# Tuning a minibinder against ribosomal protein bL9

The target is bL9, a protein of the large ribosomal subunit, here from Bacillota.

Target sequence: MKVIFTADVPGQGKKGEVKTVADGYARNYLFPRRLAIPATEENLKRLEEARAREAEAEARRKAEAEALKAALERLTLRLPVKAGAGGKLFGAVTAERIAEALRAQGLSVDKRRLEMKEPLRTLGRHTVTARLHPDVTARFLVELIEEA

The site runs along a helix from R60 to R74 and takes in a neighboring helix end and loop, R103 to S108. Its middle is rich in alanine and leucine, with charged E64 and R74 on either side.

The starting binder has 75 residues: GRERFFREIRRALRSGDENGFFSVFLRALKELRSARDLRRAARLFERAAKKKGRDSALMYAAARILKRRARELSQ

This is the structural model for those sequences.
Amino acid sequence: MKVIFTADVPGQGKKGEVKTVADGYARNYLFPRRLAIPATEENLKRLEEARAREAEAEARRKAEAEALKAALERLTLRLPVKAGAGGKLFGAVTAERIAEALRAQGLSVDKRRLEMKEPLRTLGRHTVTARLHPDVTARFLVELIEEA
Amino acid sequence: GRERFFREIRRALRSGDENGFFSVFLRALKELRSARDLRRAARLFERAAKKKGRDSALMYAAARILKRRARELSQ
Repeated sequence: MKVIFTADVPGQGKKGEVKTVADGYARNYLFPRRLAIPATEENLKRLEEARAREAEAEARRKAEAEALKAALERLTLRLPVKAGAGGKLFGAVTAERIAEALRAQGLSVDKRRLEMKEPLRTLGRHTVTARLHPDVTARFLVELIEEA
Repeated sequence: GRERFFREIRRALRSGDENGFFSVFLRALKELRSARDLRRAARLFERAAKKKGRDSALMYAAARILKRRARELSQ
């Protein structure tokens, strides 16, 4: 019989997958354990509606990431910092400090989405990468300037 | 000042110029400091998006970002 998997079942099906399985397997194993439901016309229609809602939500998330990317790429984020000899900072500029400065500009970027191998330690311009969405990456400028 | 900026937003959105659009979007995020003003800007982006039809996804996205910022300022 045709079933809709409502949970991942390793080796058998993934959540949301429509698949033909043996009748006894469905009735005696999958349905009692709430791992699948019958692929009735009503259930298939509900599945299609759920898939459409999920696709719309994903498209919105991606579009928001793309809008944020375009804004970030037009921005040079200037941060005043204390520096010593040779333009080296006494401390370092972390992803957290960059995220806070972005928020002051009205741009909410999770610090965990800022890809930095190490904190920034010198004056001048740095390129920082933000992973805003699996398919959307932005590169923007952070300029560390000496505090007066 | 602020009413002039809202006129600039409407002008940029009417022109259809992509650079103008993102320029006013970034300025709105930076310069608008109240929830009321951010919601007003979001409505302008939404209205422009409706006129463009199906190719308006980025304008709707900009409006949603402005609304989120407004909620953050409203506590």

Binder helix 2 lies against target A67, A70, A71, R74 and the loop, while binder helix 4 covers target R60 to E66 and also reaches the loop. All structures and binding effects described here are computed, and none has been checked by experiment. Each variant is compared with the incumbent, the best design so far, which at first is the starting binder.

Variant 1. L29A/S56A/A57P ranks far lower. Binder L29 rests against target G106 and L107, whereas A29 meets target E48 in a different binding pose. Positions 56 and 57 have little or no contact before or after. A smaller side chain at the loop and a proline in helix 4 could each unsettle the fit.

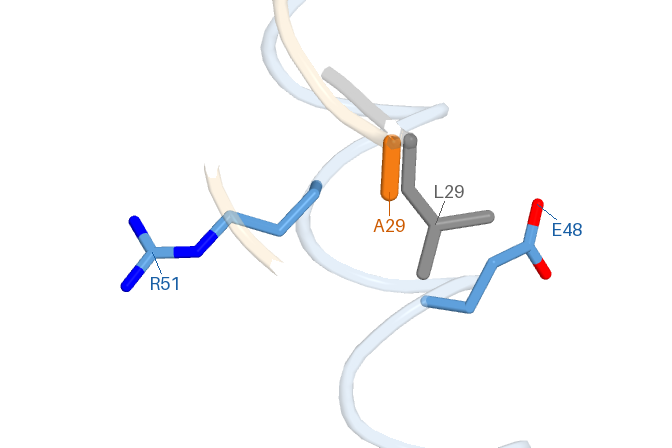
L29A near target E48 and R51, with the old binder laid onto the new pose; the old side chain is gray, the new one orange and the target's residues blue. In every panel, a dashed line is a polar contact in that particular model; a bond that most other predictions lack is treated as absent in the text.

Variant 2. F25Y/A57G/L58M is predicted to weaken binding sharply, and the model cannot place the binder reliably. In the incumbent, F25 covers target A67 and A71, L58 leans on target E66 and A57 grazes target A63. Tyrosine may bring a hydroxyl onto a nonpolar patch, and glycine may loosen helix 4.

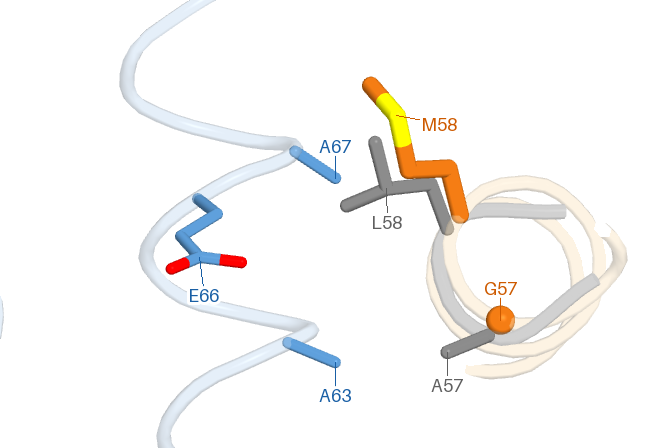
L58M and A57G near target A63, E66 and A67, with the variant laid onto the earlier pose.

Variant 3. With L26Q/L29F/A61V, predicted binding is much weaker and the pose is uncertain. Binder L26, which touches target A71 and R74, turns polar. Meanwhile, larger side chains replace L29 at the target loop and A61 against target A63 and E64. Lost nonpolar contact and crowding are both plausible causes.

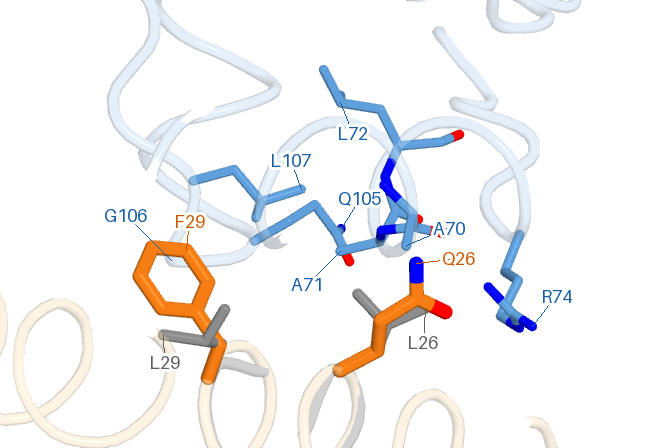
L26Q and L29F near target A71, R74, G106 and L107, with the variant laid onto the earlier pose.

Variant 4. L58F/R64S falls far down the ranking, with no dependable pose. Binder R64 lies along target R60 and forms a salt bridge with target E64, and a short, neutral serine is unlikely to do either. The bulkier ring at 58, beside target E66, may also contribute.

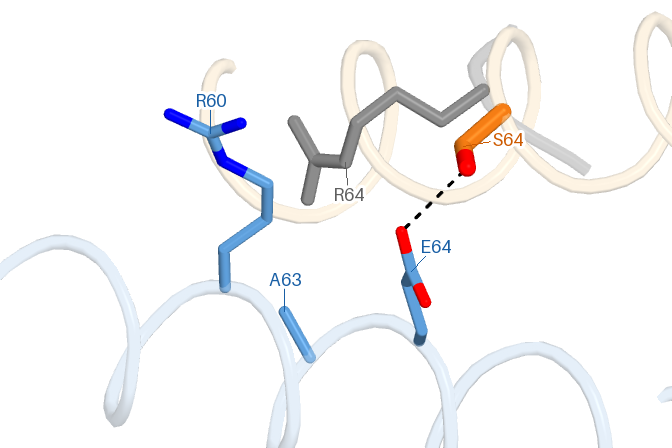
R64S beside target R60, A63 and E64.

Variant 5. F22M/L29F/A61W also ranks far lower and leaves the binder's placement unresolved. Methionine replaces the ring that spans target A67, A70 and R74, while large aromatics arrive at 29 and 61. Tryptophan may be too big where an alanine already touches the target helix.

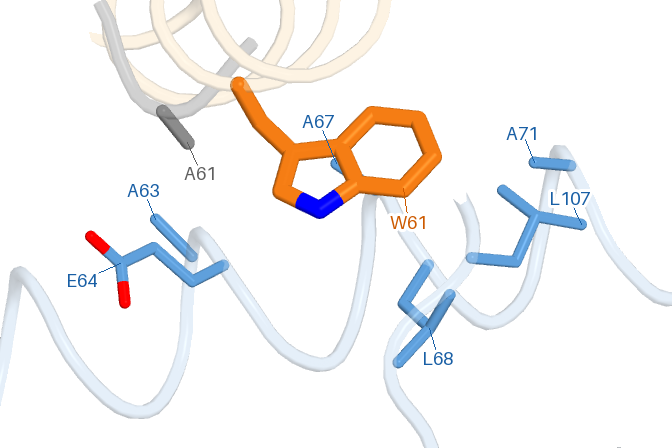
A61W among target A63, E64, A67 and L68.

Variant 6. S34T/A61G leaves predicted binding about the same, so the incumbent stays. Loop position 34 has no lasting target contact either way, and G61 only brushes the helix that A61 rests on. Binder F22 and F25 lose target A67, and L26 loses target R74. Possibly in compensation, binder E18 gains a salt bridge to target R74 and binder Y60 reaches target R60.

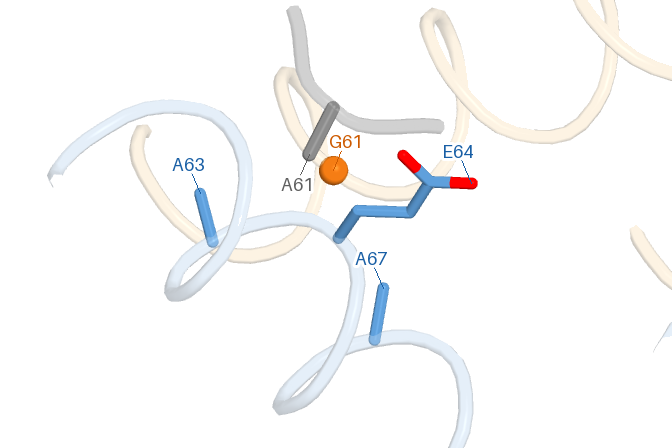
A61G facing target A63, E64 and A67.

Variant 7. For L29A/R64L, predicted binding is far weaker, and no trustworthy pose emerges. The swaps shorten the side chain at target G106 and L107 and remove a charge that pairs with target E64. Disturbing both parts of the interface at once may be more than this incumbent can absorb.

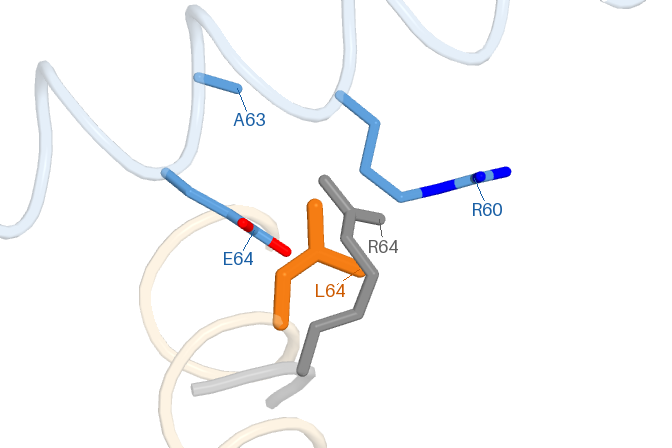
R64L beside target R60, A63 and E64.

Variant 8. L29A/L58Q ranks much lower, again without a settled pose. Besides the trimmed loop contact, a polar glutamine replaces the leucine against target E66. L29A has now appeared in three large setbacks, but always alongside other swaps, so its own effect is unknown.

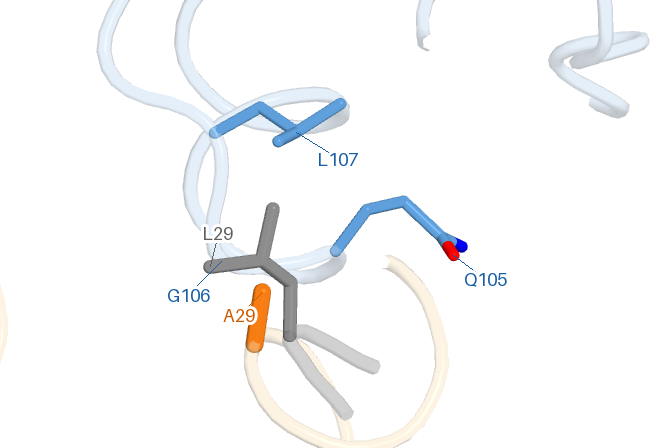
L29A near target Q105, G106 and L107.

Variant 9. N19M/F22E/K30Q ranks about level and is not carried forward. Binder M19 trades a hydrogen bond to target R74 for side-chain packing. E22 still touches target A70 and R74 but gives up A67, and Q30 adds a hydrogen bond to target Q105. In this combination, position 22 can do without an aromatic ring.

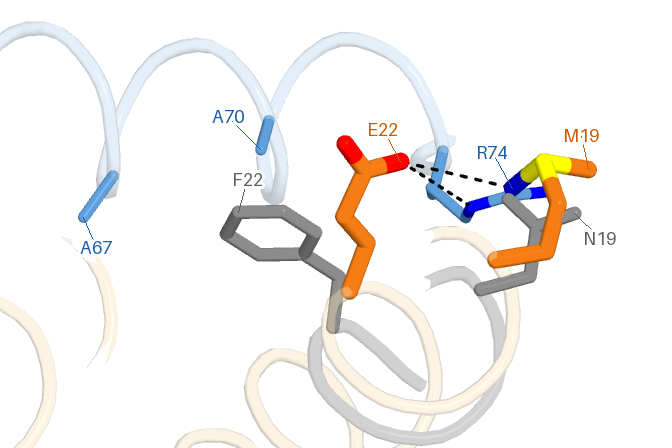
F22E and N19M near target A67, A70 and R74.

Variant 10. F25A/R69N is predicted to weaken binding greatly, and the docking becomes uncertain. Alanine cannot fill the space that binder F25 occupies over target A67 and A71, and asparagine lacks the reach of R69 toward target G106. Either loss could matter.

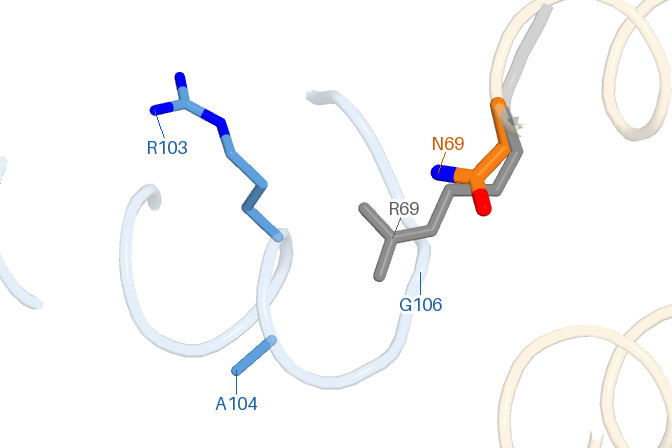
R69N near target R103, A104 and G106, with the variant laid onto the earlier pose.

Variant 11. F25Q/L26Q/R64Y lands far lower in the ranking, with no reliable placement. Both hydrophobic binder residues over target A71 become polar, and tyrosine cannot keep the salt bridge to target E64. The small methyl side chains of the target's alanines offer glutamine no hydrogen-bonding partner, which may be part of the cost.

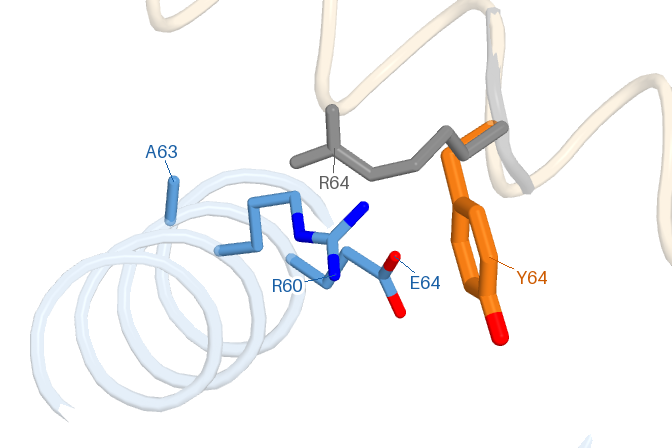
R64Y near target R60, A63 and E64, with the variant laid onto the earlier pose.

Variant 12. F22T/S23D/I65L is predicted to strengthen binding and becomes the incumbent. Binder S23 has no lasting target contact, but D23 forms a salt bridge with target R74. The smaller T22 keeps target A70 and R74 while releasing A67, and L65 touches target E64 as isoleucine does. The new charge pair is an attractive explanation, though the three swaps are not tested separately.

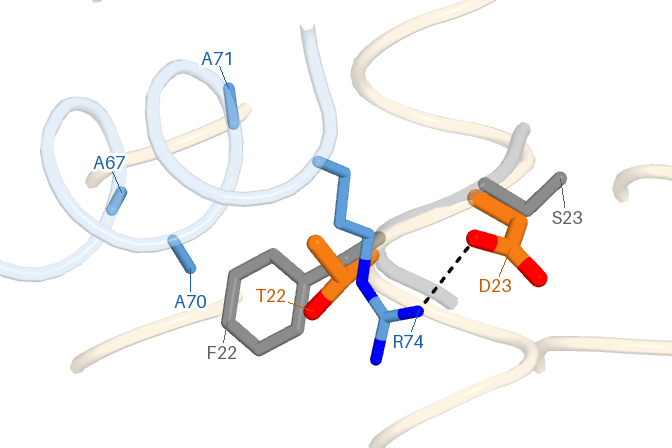
F22T and S23D near target A67, A70, A71 and R74.

Variant 13. L29A/A62F ranks higher still, and both swaps are carried forward. Binder A62 only grazes target A67, whereas F62 sits firmly against it, and A29 keeps the contact with target G106. Binder T22 gains target A71, F25 moves from target A67 to L107, and K30 forms a backbone hydrogen bond with target Q105. Binder L58 and A61 lose target E66 and E64, respectively. The new ring may cover the helix while the smaller residue at 29 lets the loop approach. Given variants 1, 7 and 8, the effect of L29A appears to depend on its surroundings.

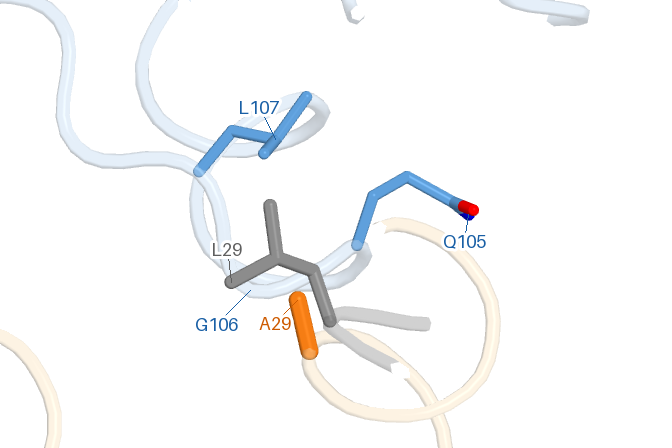
L29A beside target Q105, G106 and L107.

Variant 14. Predicted binding is much weaker for L26F/R33Q/L58G, and the pose shifts. Binder F26 keeps target A71 and L107 and adds L75, but G58 loses the leucine's hold on target A67, and Q33 loses a faint contact with target A104. Binder N19 leaves target R74 and T22 leaves target A70. New contacts, including a salt bridge from binder E18 to target R74, apparently do not make up for the displacement.

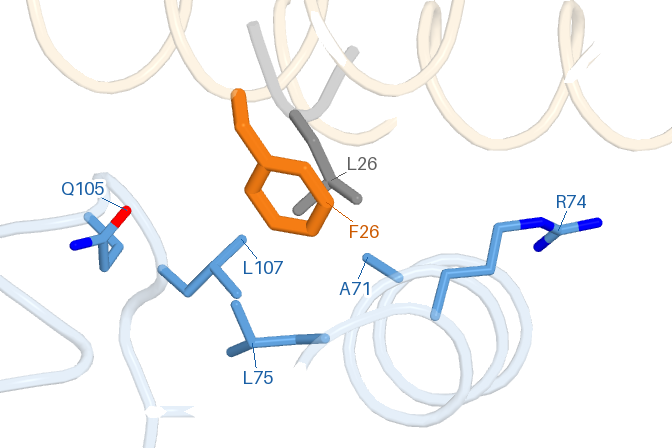
L26F among target A71, R74, L75 and L107.

Variant 15. A29F/R64K/R69N ranks far lower and yields no convincing pose. Lysine keeps the positive charge near target E64, and binder R69 only skims target R103 and G106 in the incumbent. That makes crowding of target G106 by F29 a reasonable suspect, consistent with variants 3 and 5, although the other swaps are not cleared.

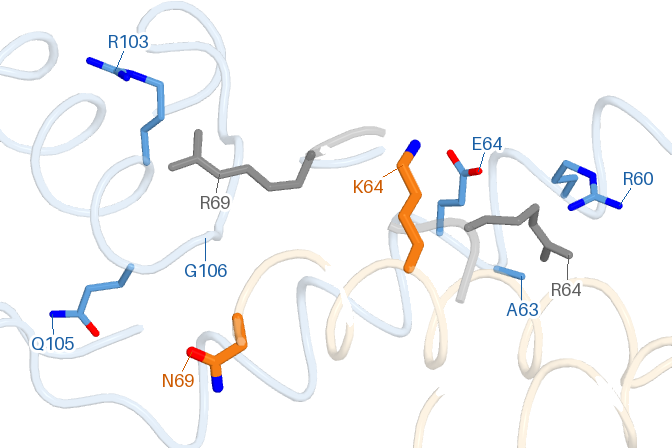
R64K and R69N near target R60, E64, R103 and G106.

Variant 16. N19D/A61G makes little difference to predicted binding, and the incumbent stands. Binder D19 turns the hydrogen bond with target R74 into a salt bridge, while G61 loosens contact with target A63 and T22 loses target A71. With binder D23 already paired to that arginine, another acid may add little.

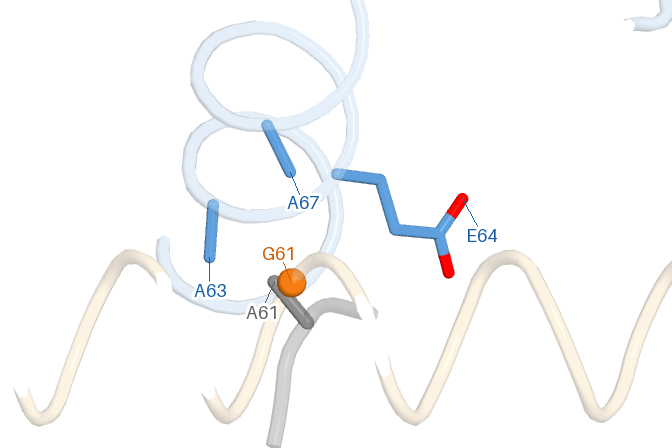
A61G opposite target A63, E64 and A67.

Variant 17. N19D/R64L ranks about even with the incumbent and is not kept. Binder D19 again pairs with target R74. L64 gives up the salt bridge but still lies against target R60 and E64. Binder L65 gains target E64, and T22 loses target A70 and A71. The salt bridge from position 64 is therefore dispensable in this combination.

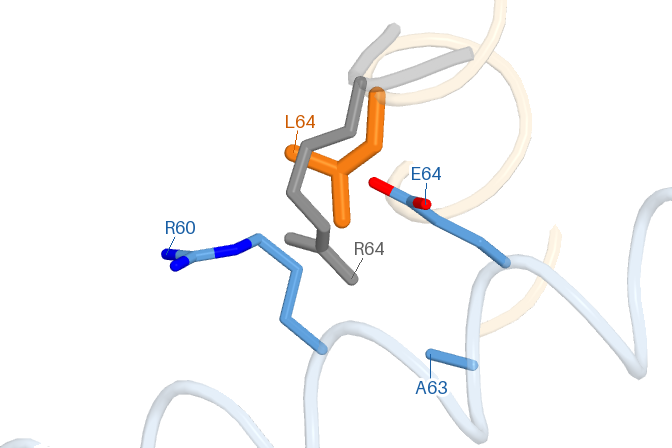
R64L against target R60, A63 and E64.

The best design overall is variant 13, which carries F22T/S23D/L29A/A62F/I65L. It ranks higher than the starting binder, and its interface is modeled with confidence.

Final sequence: GRERFFREIRRALRSGDENGFTDVFLRAAKELRSARDLRRAARLFERAAKKKGRDSALMYAFARLLKRRARELSQ

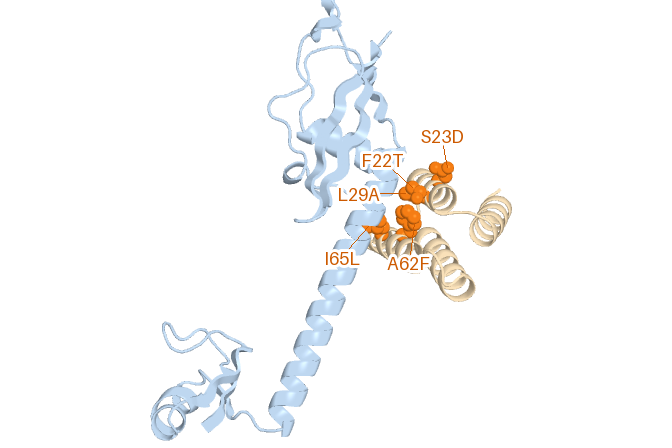
The final complex, with the target pale blue, the binder pale orange and the side chains that differ from the start as orange spheres.

For this target, the predictions favor a hydrophobic center with polar partners around it. Binder F25 and L26 cover target A71 and L107, while L58, F62 and L65 gather around target A67, with L65 also reaching L68. Small residues suit position 29 against target G106, at least alongside F62, and position 61 against target A63.

At the edges, the favored design meets target R74 with an acid at 23, supported by N19 and T22. Binder K30 hydrogen-bonds to the backbone of target Q105. Binder R64 and R68 pair with target E64, and E72 hydrogen-bonds to target S108, although 68 and 72 are never varied. Positions 19 and 22 accept several chemistries, and 64 can take leucine alongside D19.

The predictions argue against replacing F25, L26 or L58, putting phenylalanine at 29, enlarging A61, or shortening R69 to asparagine. Every variant with such a swap ranks far lower, but each also carries other swaps, so these are cautions about combinations more than rules for single residues.